The target is the beta subunit of a bacterial aromatic-ring-hydroxylating dioxygenase. Its sequence is: MIKREIAEDFLYMEARLIDQRKFCDWLELFTKDGIYWLPINENSKPKDHLSLIYDDDLRRRERIRRLELSPPSQAPFSSTLHVVSNVEVEAGDDDHDVVLHSVQMVYEIRGGDDRQFELGDARIFAARAEHRLRLHDTNWKIVLKRMVLLNRHIPIPNLTFII

The binder is a nanobody, numbered sequentially and not by an antibody scheme, which starts as: QVQLQESGGGLVQAGGSLKLSCTASGLDIIRYTMGWFRQIARKKREFVASIMGIVGSTNYLDSVKGRFIISRDDAKNTLYLQMNSLKPEDTAVYYCAAKRMGFLKIEVEEVDYWGQGTQVTVSS

This is the structural model for those sequences.
């Protein structure tokens, strides 16, 4: 069982990795069979409904590769800031599983010119987050990162960043 | 007060092994990315290996991959570096380093706390 303080450290660390574009480090948080999932319906199963994102290991690595290969001078990168709150720890099926619940707000600004006069271009994504972790040896890794967006029923163009 | 105390250095012949230890006080290593750096005379400190807290993901300098193994014991608040198949070019002062959790690759400038260093000398 992870204490809430340690669960918060994990979630804050994940947020820092994403926001500072340490994506290879972010990939290492997952087990090989881990899933990064943004469902459209909160109660859906992966097979039953479309998802905004449903990435196994291969798809997660492909997504990161695309993010890293887009040079800033040719296409705007997204800059993100994750705010993580309301952290709760739930025991899993046994002592090797734990579920972290949180509420996250992600501020996203796509890169533009350097004048910075378009302050209203930020997008805000609010989500209920579920991180299911499994203990392997002495290390906790993500077997499921499930983000249920507040606006999941509305088309969301250009999810070219990590939530 | 944070202190990182290295031990386990010494003289060893090429092909031999040493195990370095770093015991931390004033911080909890599970909350940090812990690492080892080394310094050869008159050169900058060089990254050797790191391990993330909680997750346990590791990173290694290419020239030590497969020979060095970083590990930690959270209950003893101690970081280890098992150094195998040592070469004369591994001769250096080895430093324990702690960086706030969040980055696996640690740059020298990012380190929050350093140990005092322990000498490793590999003779041919």
């Amino acid at each position: 069982m992870i204490k809430r303080e340690i669960a918060e450290d994990f979630l804050y660390m994940e947020a820092r990795l994403i926001d500072q574009r340490k994506f290879c480090d972010w990939l290492e948080l997952f087990t090989k069979d881990g899933i990064y999932w943004l469902p459209i319906n909160e109660n859906s199963k992966p097979k039953d409904h479309l998802s905004l994102i449903y990435d196994d290991d291969l798809r997660r690595r492909e997504r990161i590769r695309r993010l890293e290969l887009s040079p800033p001078s040719q296409a705007p990168f997204s800059s993100t800031l994750h705010v993580v709150s309301n952290v709760e720890v739930e025991a899993g099926d046994d002592d090797h599983d734990v579920v972290l619940h949180s509420v996250q707000m992600v501020y996203e600004i796509r890169g533009g010119d350097d004048r910075q006069f378009e302050l209203g271009d930020a997008r805000i994504f609010a989500a209920r987050a579920e991180h299911r972790l499994r203990l392997h040896d002495t290390n906790w890794k993500i077997v499921l990162k499930r983000m249920v967006l507040l606006n999941r029923h509305i088309p969301i163009p250009n999810l070219t960043f990590i939530i | 007060q944070v202190q990182l105390q290295e031990s386990g250095g010494g003289l060893v012949q090429a092909g031999g092994s040493l195990k370095l230890s770093c015991t931390a006080s004033g911080l909890d290593i599970i909350r940090y990315t812990m690492g080892w750096f080394r310094q050869i005379a008159r050169k900058k400190r060089e990254f050797v290996a790191s391990i993330m807290g909680i997750v346990g993901s590791t990173n290694y300098l290419d020239s030590v991959k497969g020979r060095f193994i970083i590990s930690r014991d959270d209950a003893k608040n101690t970081l280890y570096l098992q150094m195998n198949s040592l070469k004369p070019e591994d001769t250096a002062v080895y430093y324990c380093a702690a960086k706030r959790m969040g980055f696996l690759k640690i740059e020298v400038e990012e380190v929050d706390y350093w140990g005092q260093g322990t000498q490793v000398t590999v003779s041919s």

The site is largely helical. Hydrophobic target residues I6, F10, M13, L17 and L29 lie among acidic E5, D9, D25 and E28, basic R16 and polar Q20, with loop residue K22 and the strand from N139 to K141 alongside. All structures and outcomes described here are predictions from modelling, and none has been checked by experiment.

In the starting design, R31 of CDR1 forms salt bridges with target E5 and D9. In CDR2, M52 rests on target M13, I54 and V55 cover the hydrophobic surface around F10, and I54 hydrogen-bonds to W140 backbone to backbone. CDR3 reaches across to target R16, L17 and D25. Each variant is built from, and compared with, the best design so far, called the reference. Substitutions always refer to the binder.

The S57Y/F103Q variant is predicted to bind far more weakly than the reference. S57 in CDR2 hydrogen-bonds to the backbone of target E28, and F103 in CDR3 lies against L17, Q20 and K22. The variant has no reliable pose. Loss of the ring over L17 may contribute, but the two substitutions cannot be separated.

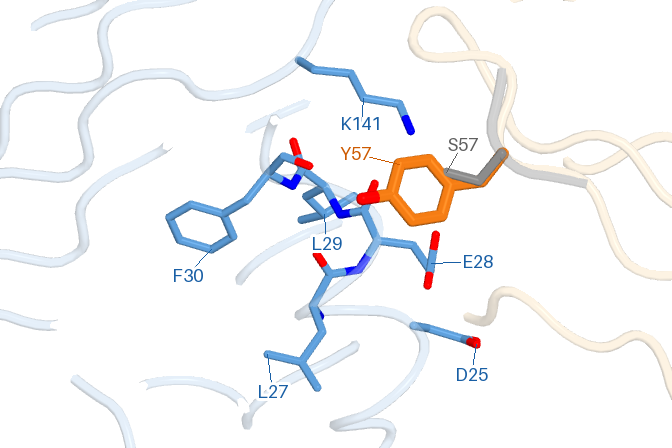
S57Y laid onto the reference pose near target E28, L29 and K141, with the old side chain in gray, the new one in orange and target residues in blue. Here and below, any dashes link polar atoms that lie close in one sampled model; the text goes by what most predictions agree on, which may be fewer bonds.

G56D, in CDR2, is predicted to be a large loss for binding. The glycine only grazes target N139, yet with aspartate the complex cannot be modelled with confidence. The loop may need a backbone conformation that glycine adopts easily, or may lack room for a side chain.

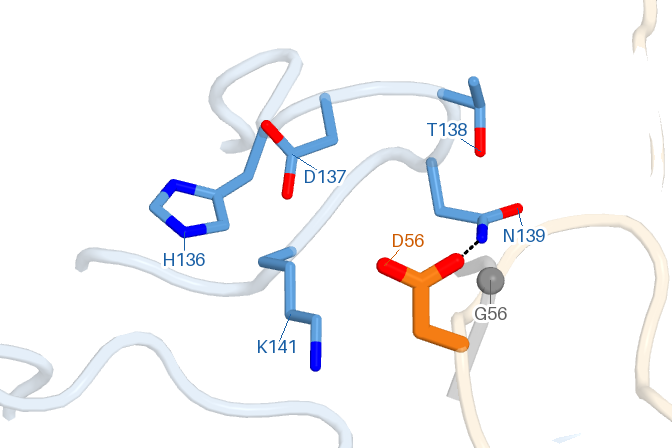
G56D beside target D137, T138 and N139.

Predicted affinity after I54L/G102E/F103M is greatly reduced. I54 nestles against target I6, F10 and W140, G102 brushes M13 and R16, and F103 covers L17. No dependable pose remains to show whether the reshaped aliphatic group, the added charge or the missing ring is responsible.

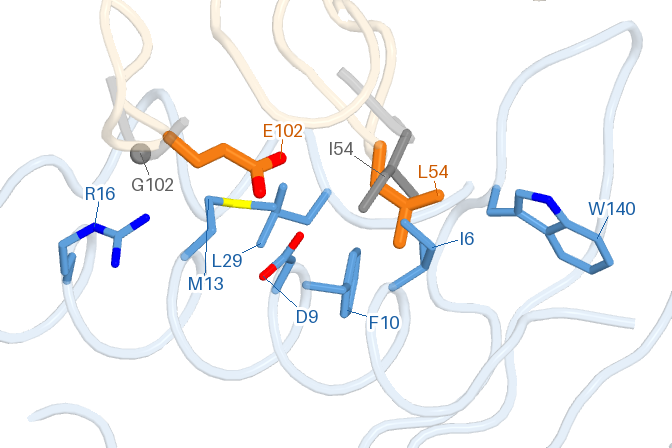
I54L and G102E laid onto the reference pose, with target I6, F10, M13, R16 and W140.

The M101R/F103Y/I106L variant, altered only in CDR3, is expected to bind much more weakly. M101 packs against target D9 and M13 while its backbone hydrogen-bonds to R16; F103 lies on L17, and I106 has no lasting contact. The variant's placement is uncertain, although an arginine so near R16 could plausibly cause repulsion.

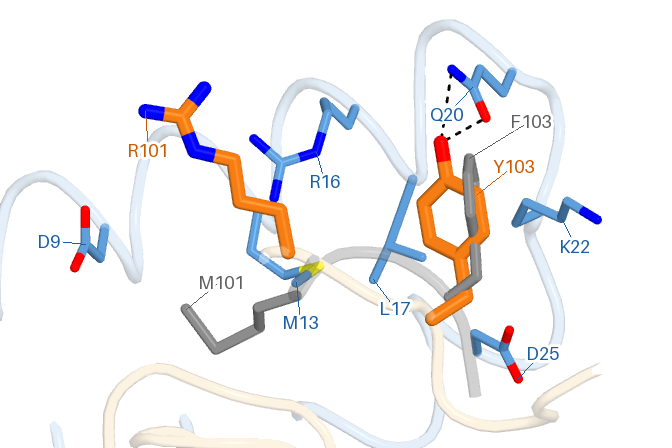
M101R and F103Y among target D9, M13, R16, L17 and K22.

M101L/F103Y is a predicted gain for binding and becomes the reference. L101 keeps the packing on target D9 and M13 and the backbone bond to R16, while Y103 keeps L17, Q20 and K22. Unchanged contacts do not explain the gain, though leucine is less flexible than methionine and a hydroxyl may suit the polar rim. Tyrosine is evidently tolerated, which points to M101R or I106L as the difficulty in the preceding variant.

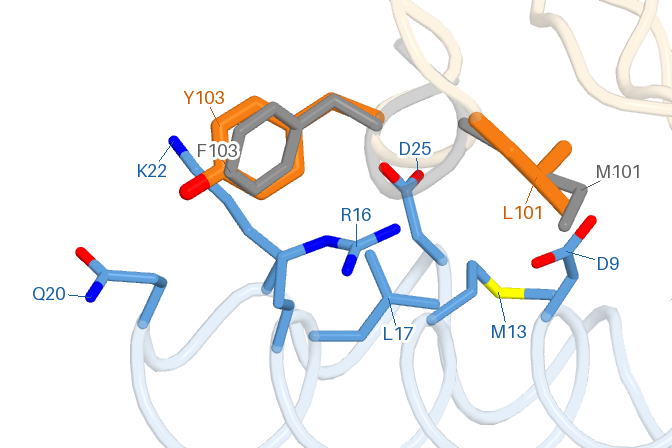
M101L and F103Y with target D9, M13, R16, L17, Q20 and K22.

After L101V, modelled affinity falls sharply. Valine gives up the packing on target D9 and M13 and the backbone bond to R16, which it now only skims. Binder framework residue R72 gains a hydrogen bond to the T138 backbone, and binder R100 is no longer close to the like-charged R16, but neither compensates. Valine, which branches next to the backbone, is probably too short to do the work of leucine or methionine.

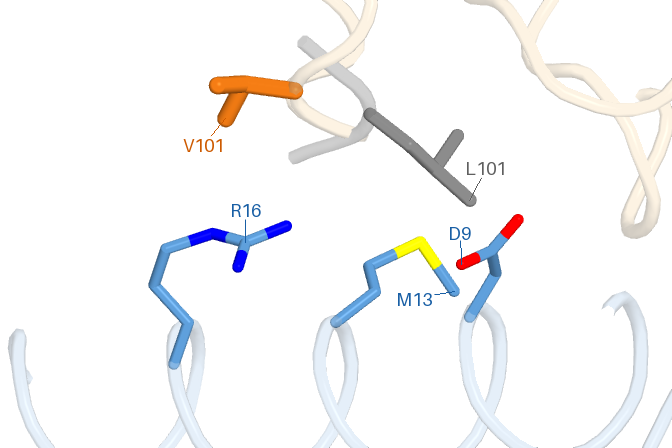
L101V with target D9, M13 and R16.

The G56T/G102L/L104F variant is expected to bind far less well. Both glycines touch the target only lightly, at N139 and at M13 and L17 respectively, and the L104 backbone hydrogen-bonds to D25. Adding bulk at these positions leaves no credible pose. Replacing G56 again is one possible cause, though it is not isolated here.

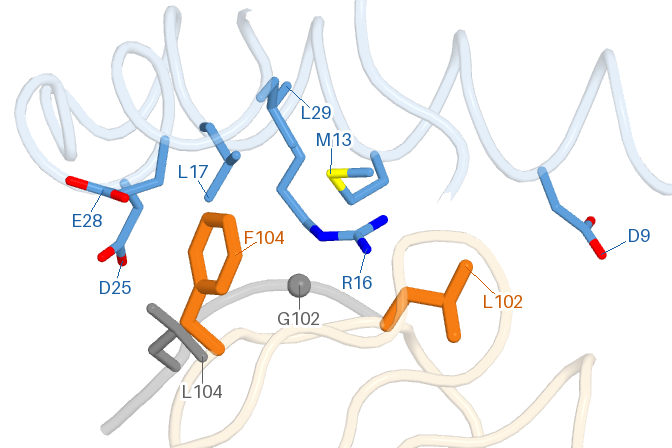
G102L and L104F near target M13, R16, L17 and D25.

R31H/M52Y is computed to be a major loss. R31 pairs with target E5 and D9 and packs on I6, while M52 lies on M13. The new complex is too uncertain to interpret, but a shorter, mostly neutral histidine is unlikely to sustain the salt bridges, and tyrosine is less adaptable than methionine.

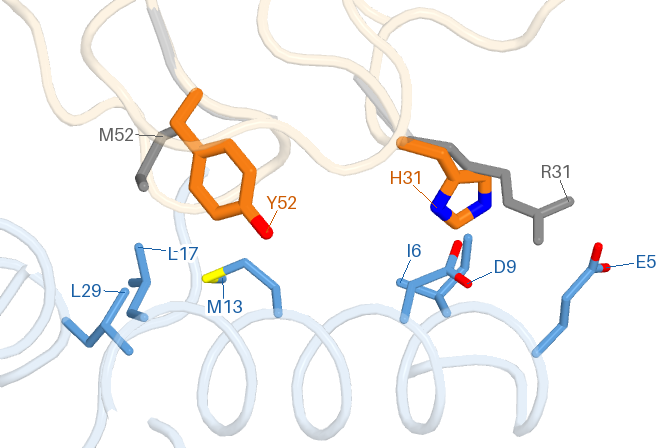
R31H and M52Y laid onto the reference pose, with target E5, I6, D9 and M13.

Expected affinity after R31K/G102E/Y103D is much lower, and no trustworthy pose emerges. Lysine retains the charge that faces target E5 and D9, but not arginine's broad hydrogen-bonding group. The other substitutions put carboxylates where glycine and the tyrosine ring meet hydrophobic M13 and L17, which may be costly despite the basic residues nearby.

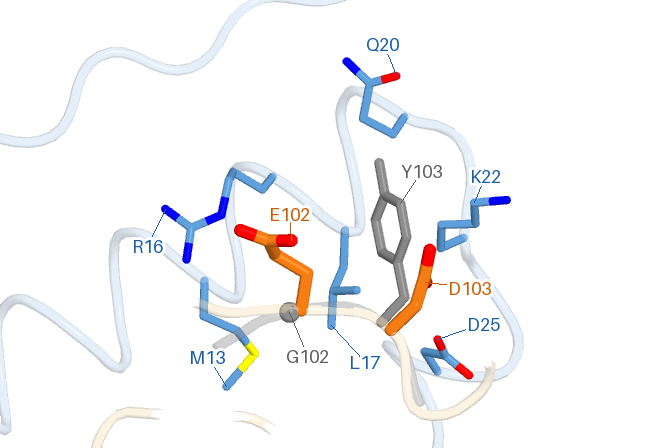
G102E and Y103D laid onto the reference pose, with target M13, R16, L17 and K22.

The L101R/L104K variant is predicted to bind far more weakly. Where the L104 backbone bonded to target D25, K104 forms salt bridges with D25 and E28. R101, however, abandons D9 and M13 and presses against positively charged R16, and binder S57 loses its bond to E28. The new salt bridges apparently cannot offset the repulsion and lost packing.

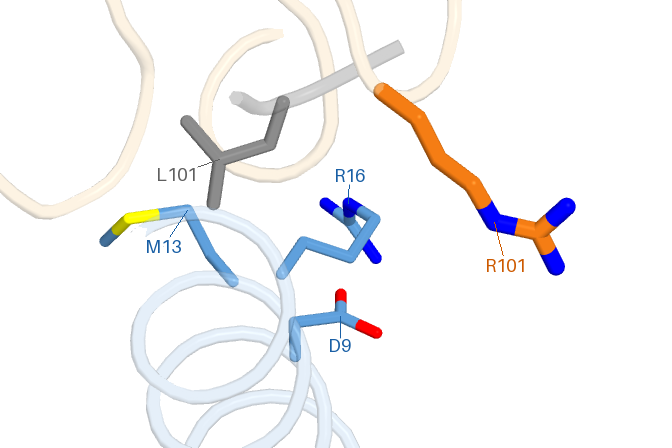
L101R with target D9, M13 and R16.

S57W is a computed gain for binding and is carried forward. In place of serine's hydrogen bond to the target E28 backbone, the indole packs against M13, L29, N139 and K141. The pose shifts, so that binder I54 and V55 make backbone hydrogen bonds to D9, while R31 loses E5 and I6. Covering more hydrophobic surface is a likely source of the improvement, together with the reseating of CDR2.

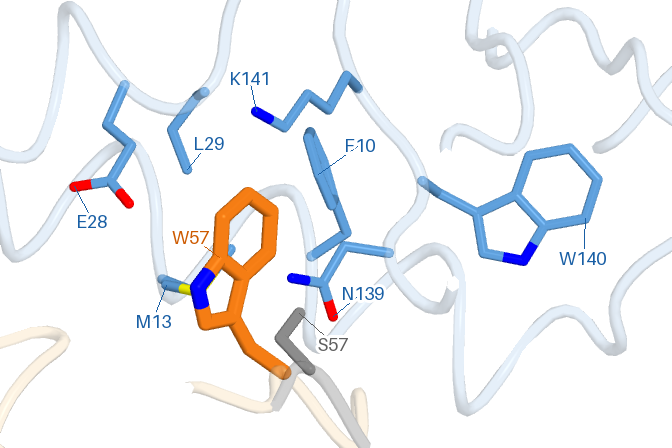
S57W with target M13, E28, L29, N139 and K141, the old binder laid onto the new pose.

With G102L/K105F, predicted affinity is heavily reduced. L102 turns a glancing contact into packing and a backbone hydrogen bond with target R16. F105 lies against D25 and E28, whereas K105 formed a salt bridge with E28, and binder Y103 switches its hydrogen bond from K22 to Q20. A nonpolar ring is a poor partner for carboxylates, which may explain the loss, although leucine could share the blame.

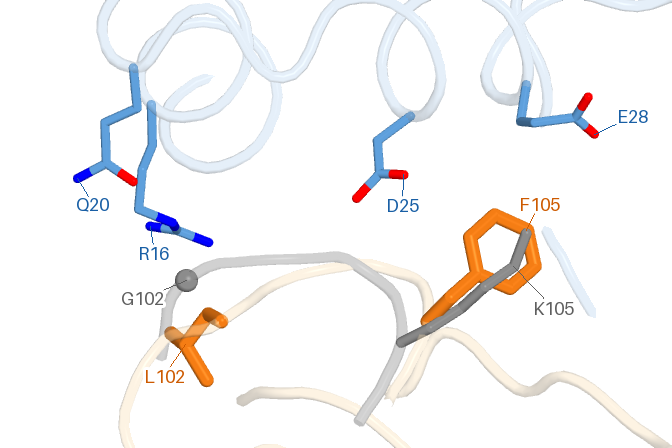
G102L and K105F with target R16, Q20, D25 and E28.

The G53P/W57S/G102P variant is predicted to bind more strongly, and it becomes the reference. The glycines had little contact, whereas P53 packs on target M13 and P102 on M13 and R16. The restored S57 gives up tryptophan's packing but hydrogen-bonds to E28 and K141. The pose shifts again, with binder R31 regaining I6 and a salt bridge to D9, and M52 moving from M13 to E28. The prolines may stiffen both loops while taking over coverage of M13, but no single substitution can be credited.

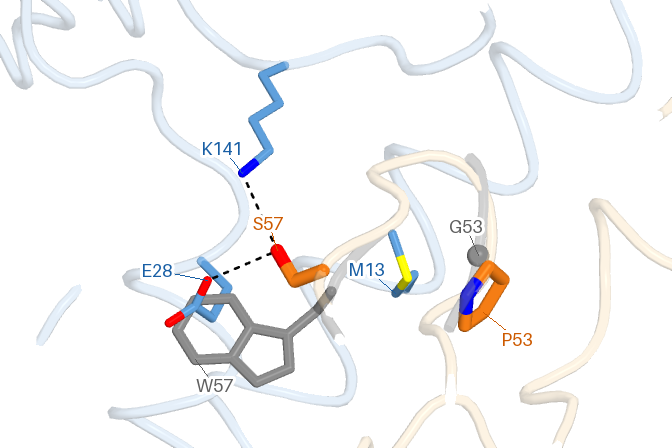
G53P and W57S with target M13, E28 and K141, the old binder laid onto the new pose.

L101M/P102G/V108A is expected to be a large loss. M101 packs on target R16 as leucine did, and position 108 makes no persistent contact with either side chain. G102, however, loses proline's hold on M13 and R16, and binder I54 also leaves M13. Removal of the proline is the most plausible cause, though the substitutions are confounded.

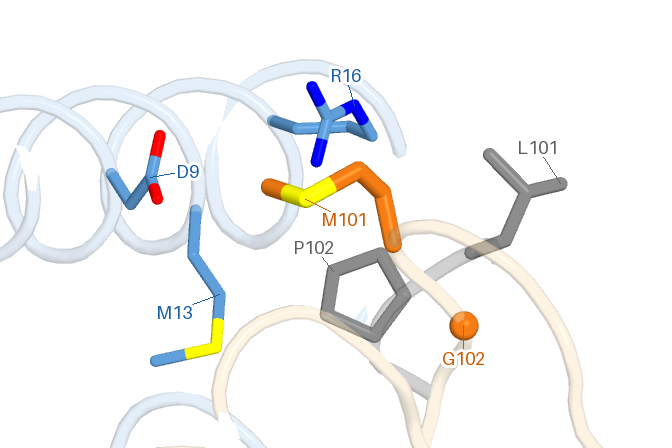
L101M and P102G with target D9, M13 and R16.

Predicted affinity after V111A is essentially unchanged, and the reference is retained. Neither valine nor alanine at this CDR3 position engages the target consistently, so trimming the side chain appears to cost little.

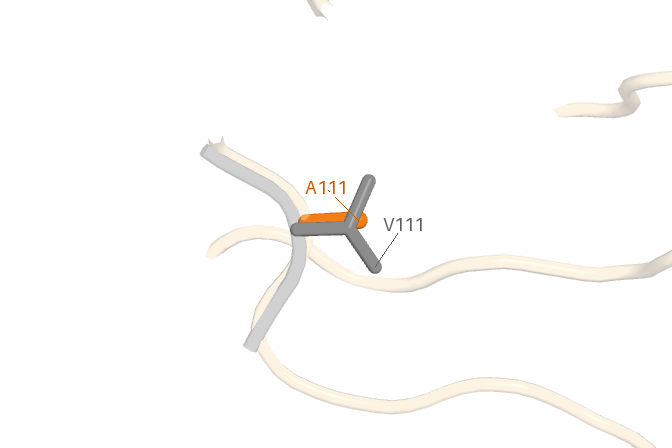
V111A, with no target residue near enough to be drawn.

The M52H/G56L variant is computed to bind much more weakly. In the reference M52 rests on target E28 and G56 just reaches N139; the variant finds no convincing pose. This agrees with the earlier replacements of G56, although histidine may also contribute.

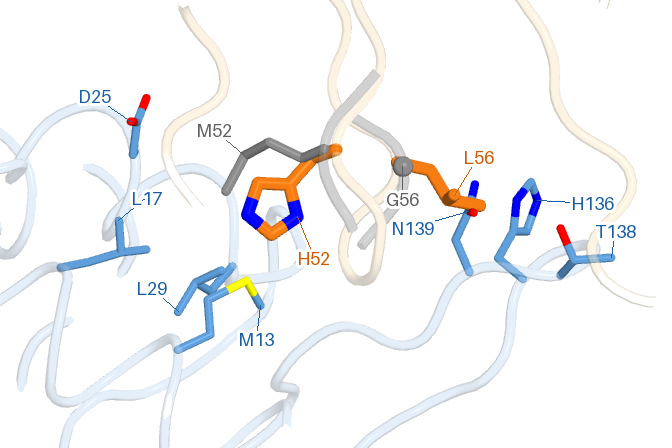
M52H and G56L laid onto the reference pose, with target M13, L29, T138 and N139.

D28E/K105E/E107K is predicted to be about neutral for binding and is not adopted. In CDR1, binder D28 grazes target I6, whereas the longer glutamate forms a salt bridge with K3 but also approaches acidic E5, effects that may cancel. Positions 105 and 107 have no stable contact in this pose, before or after their charges are reversed.

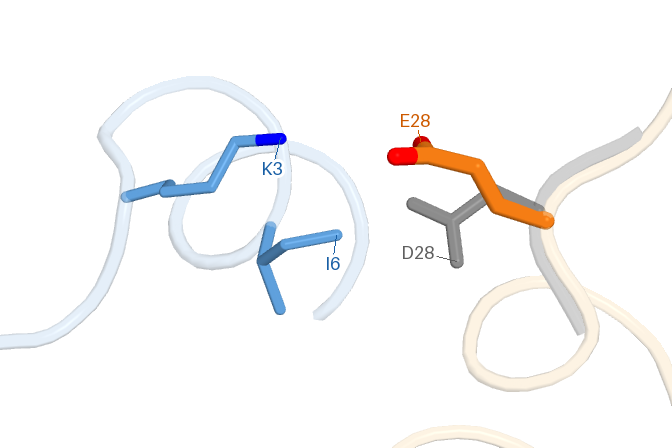
D28E with target K3 and I6.

The best design overall is the one produced by G53P/W57S/G102P. It differs from the start by G53P, M101L, G102P and F103Y, has a confidently modelled interface, and is predicted to bind far better. Its sequence is: QVQLQESGGGLVQAGGSLKLSCTASGLDIIRYTMGWFRQIARKKREFVASIMPIVGSTNYLDSVKGRFIISRDDAKNTLYLQMNSLKPEDTAVYYCAAKRLPYLKIEVEEVDYWGQGTQVTVSS

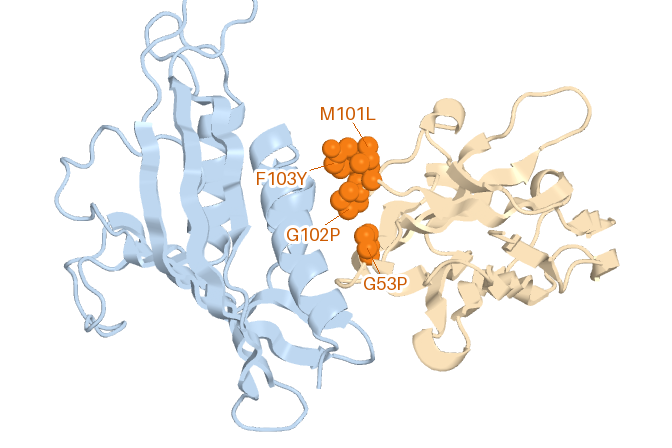
The whole final complex, with the target in pale blue, the binder in pale orange and side chains that differ from the start as orange spheres.

The predictions favor a binder that covers the target's hydrophobic center with compact nonpolar side chains. I54 and V55 span target I6, F10, L29 and W140, while prolines at 53 and 102 meet M13. Position 101 prefers leucine, or a similarly long neutral residue, beside R16, and an aromatic ring at 103 suits L17 and K22. Position 57 can use either tryptophan for packing or, alongside the prolines, serine for hydrogen bonds to E28 and K141. Polar contacts secure the edges: binder R31 with target D9, R72 with N139, and the backbones of I54 and L104 with W140 and D25.

The models argue against replacing G56 or shortening position 101 to valine. Less directly, since these substitutions come in combinations, they also disfavor positive charge next to target R16, acidic or bulky residues at 102, loss of the ring at 103, and an aromatic side chain against target D25 and E28.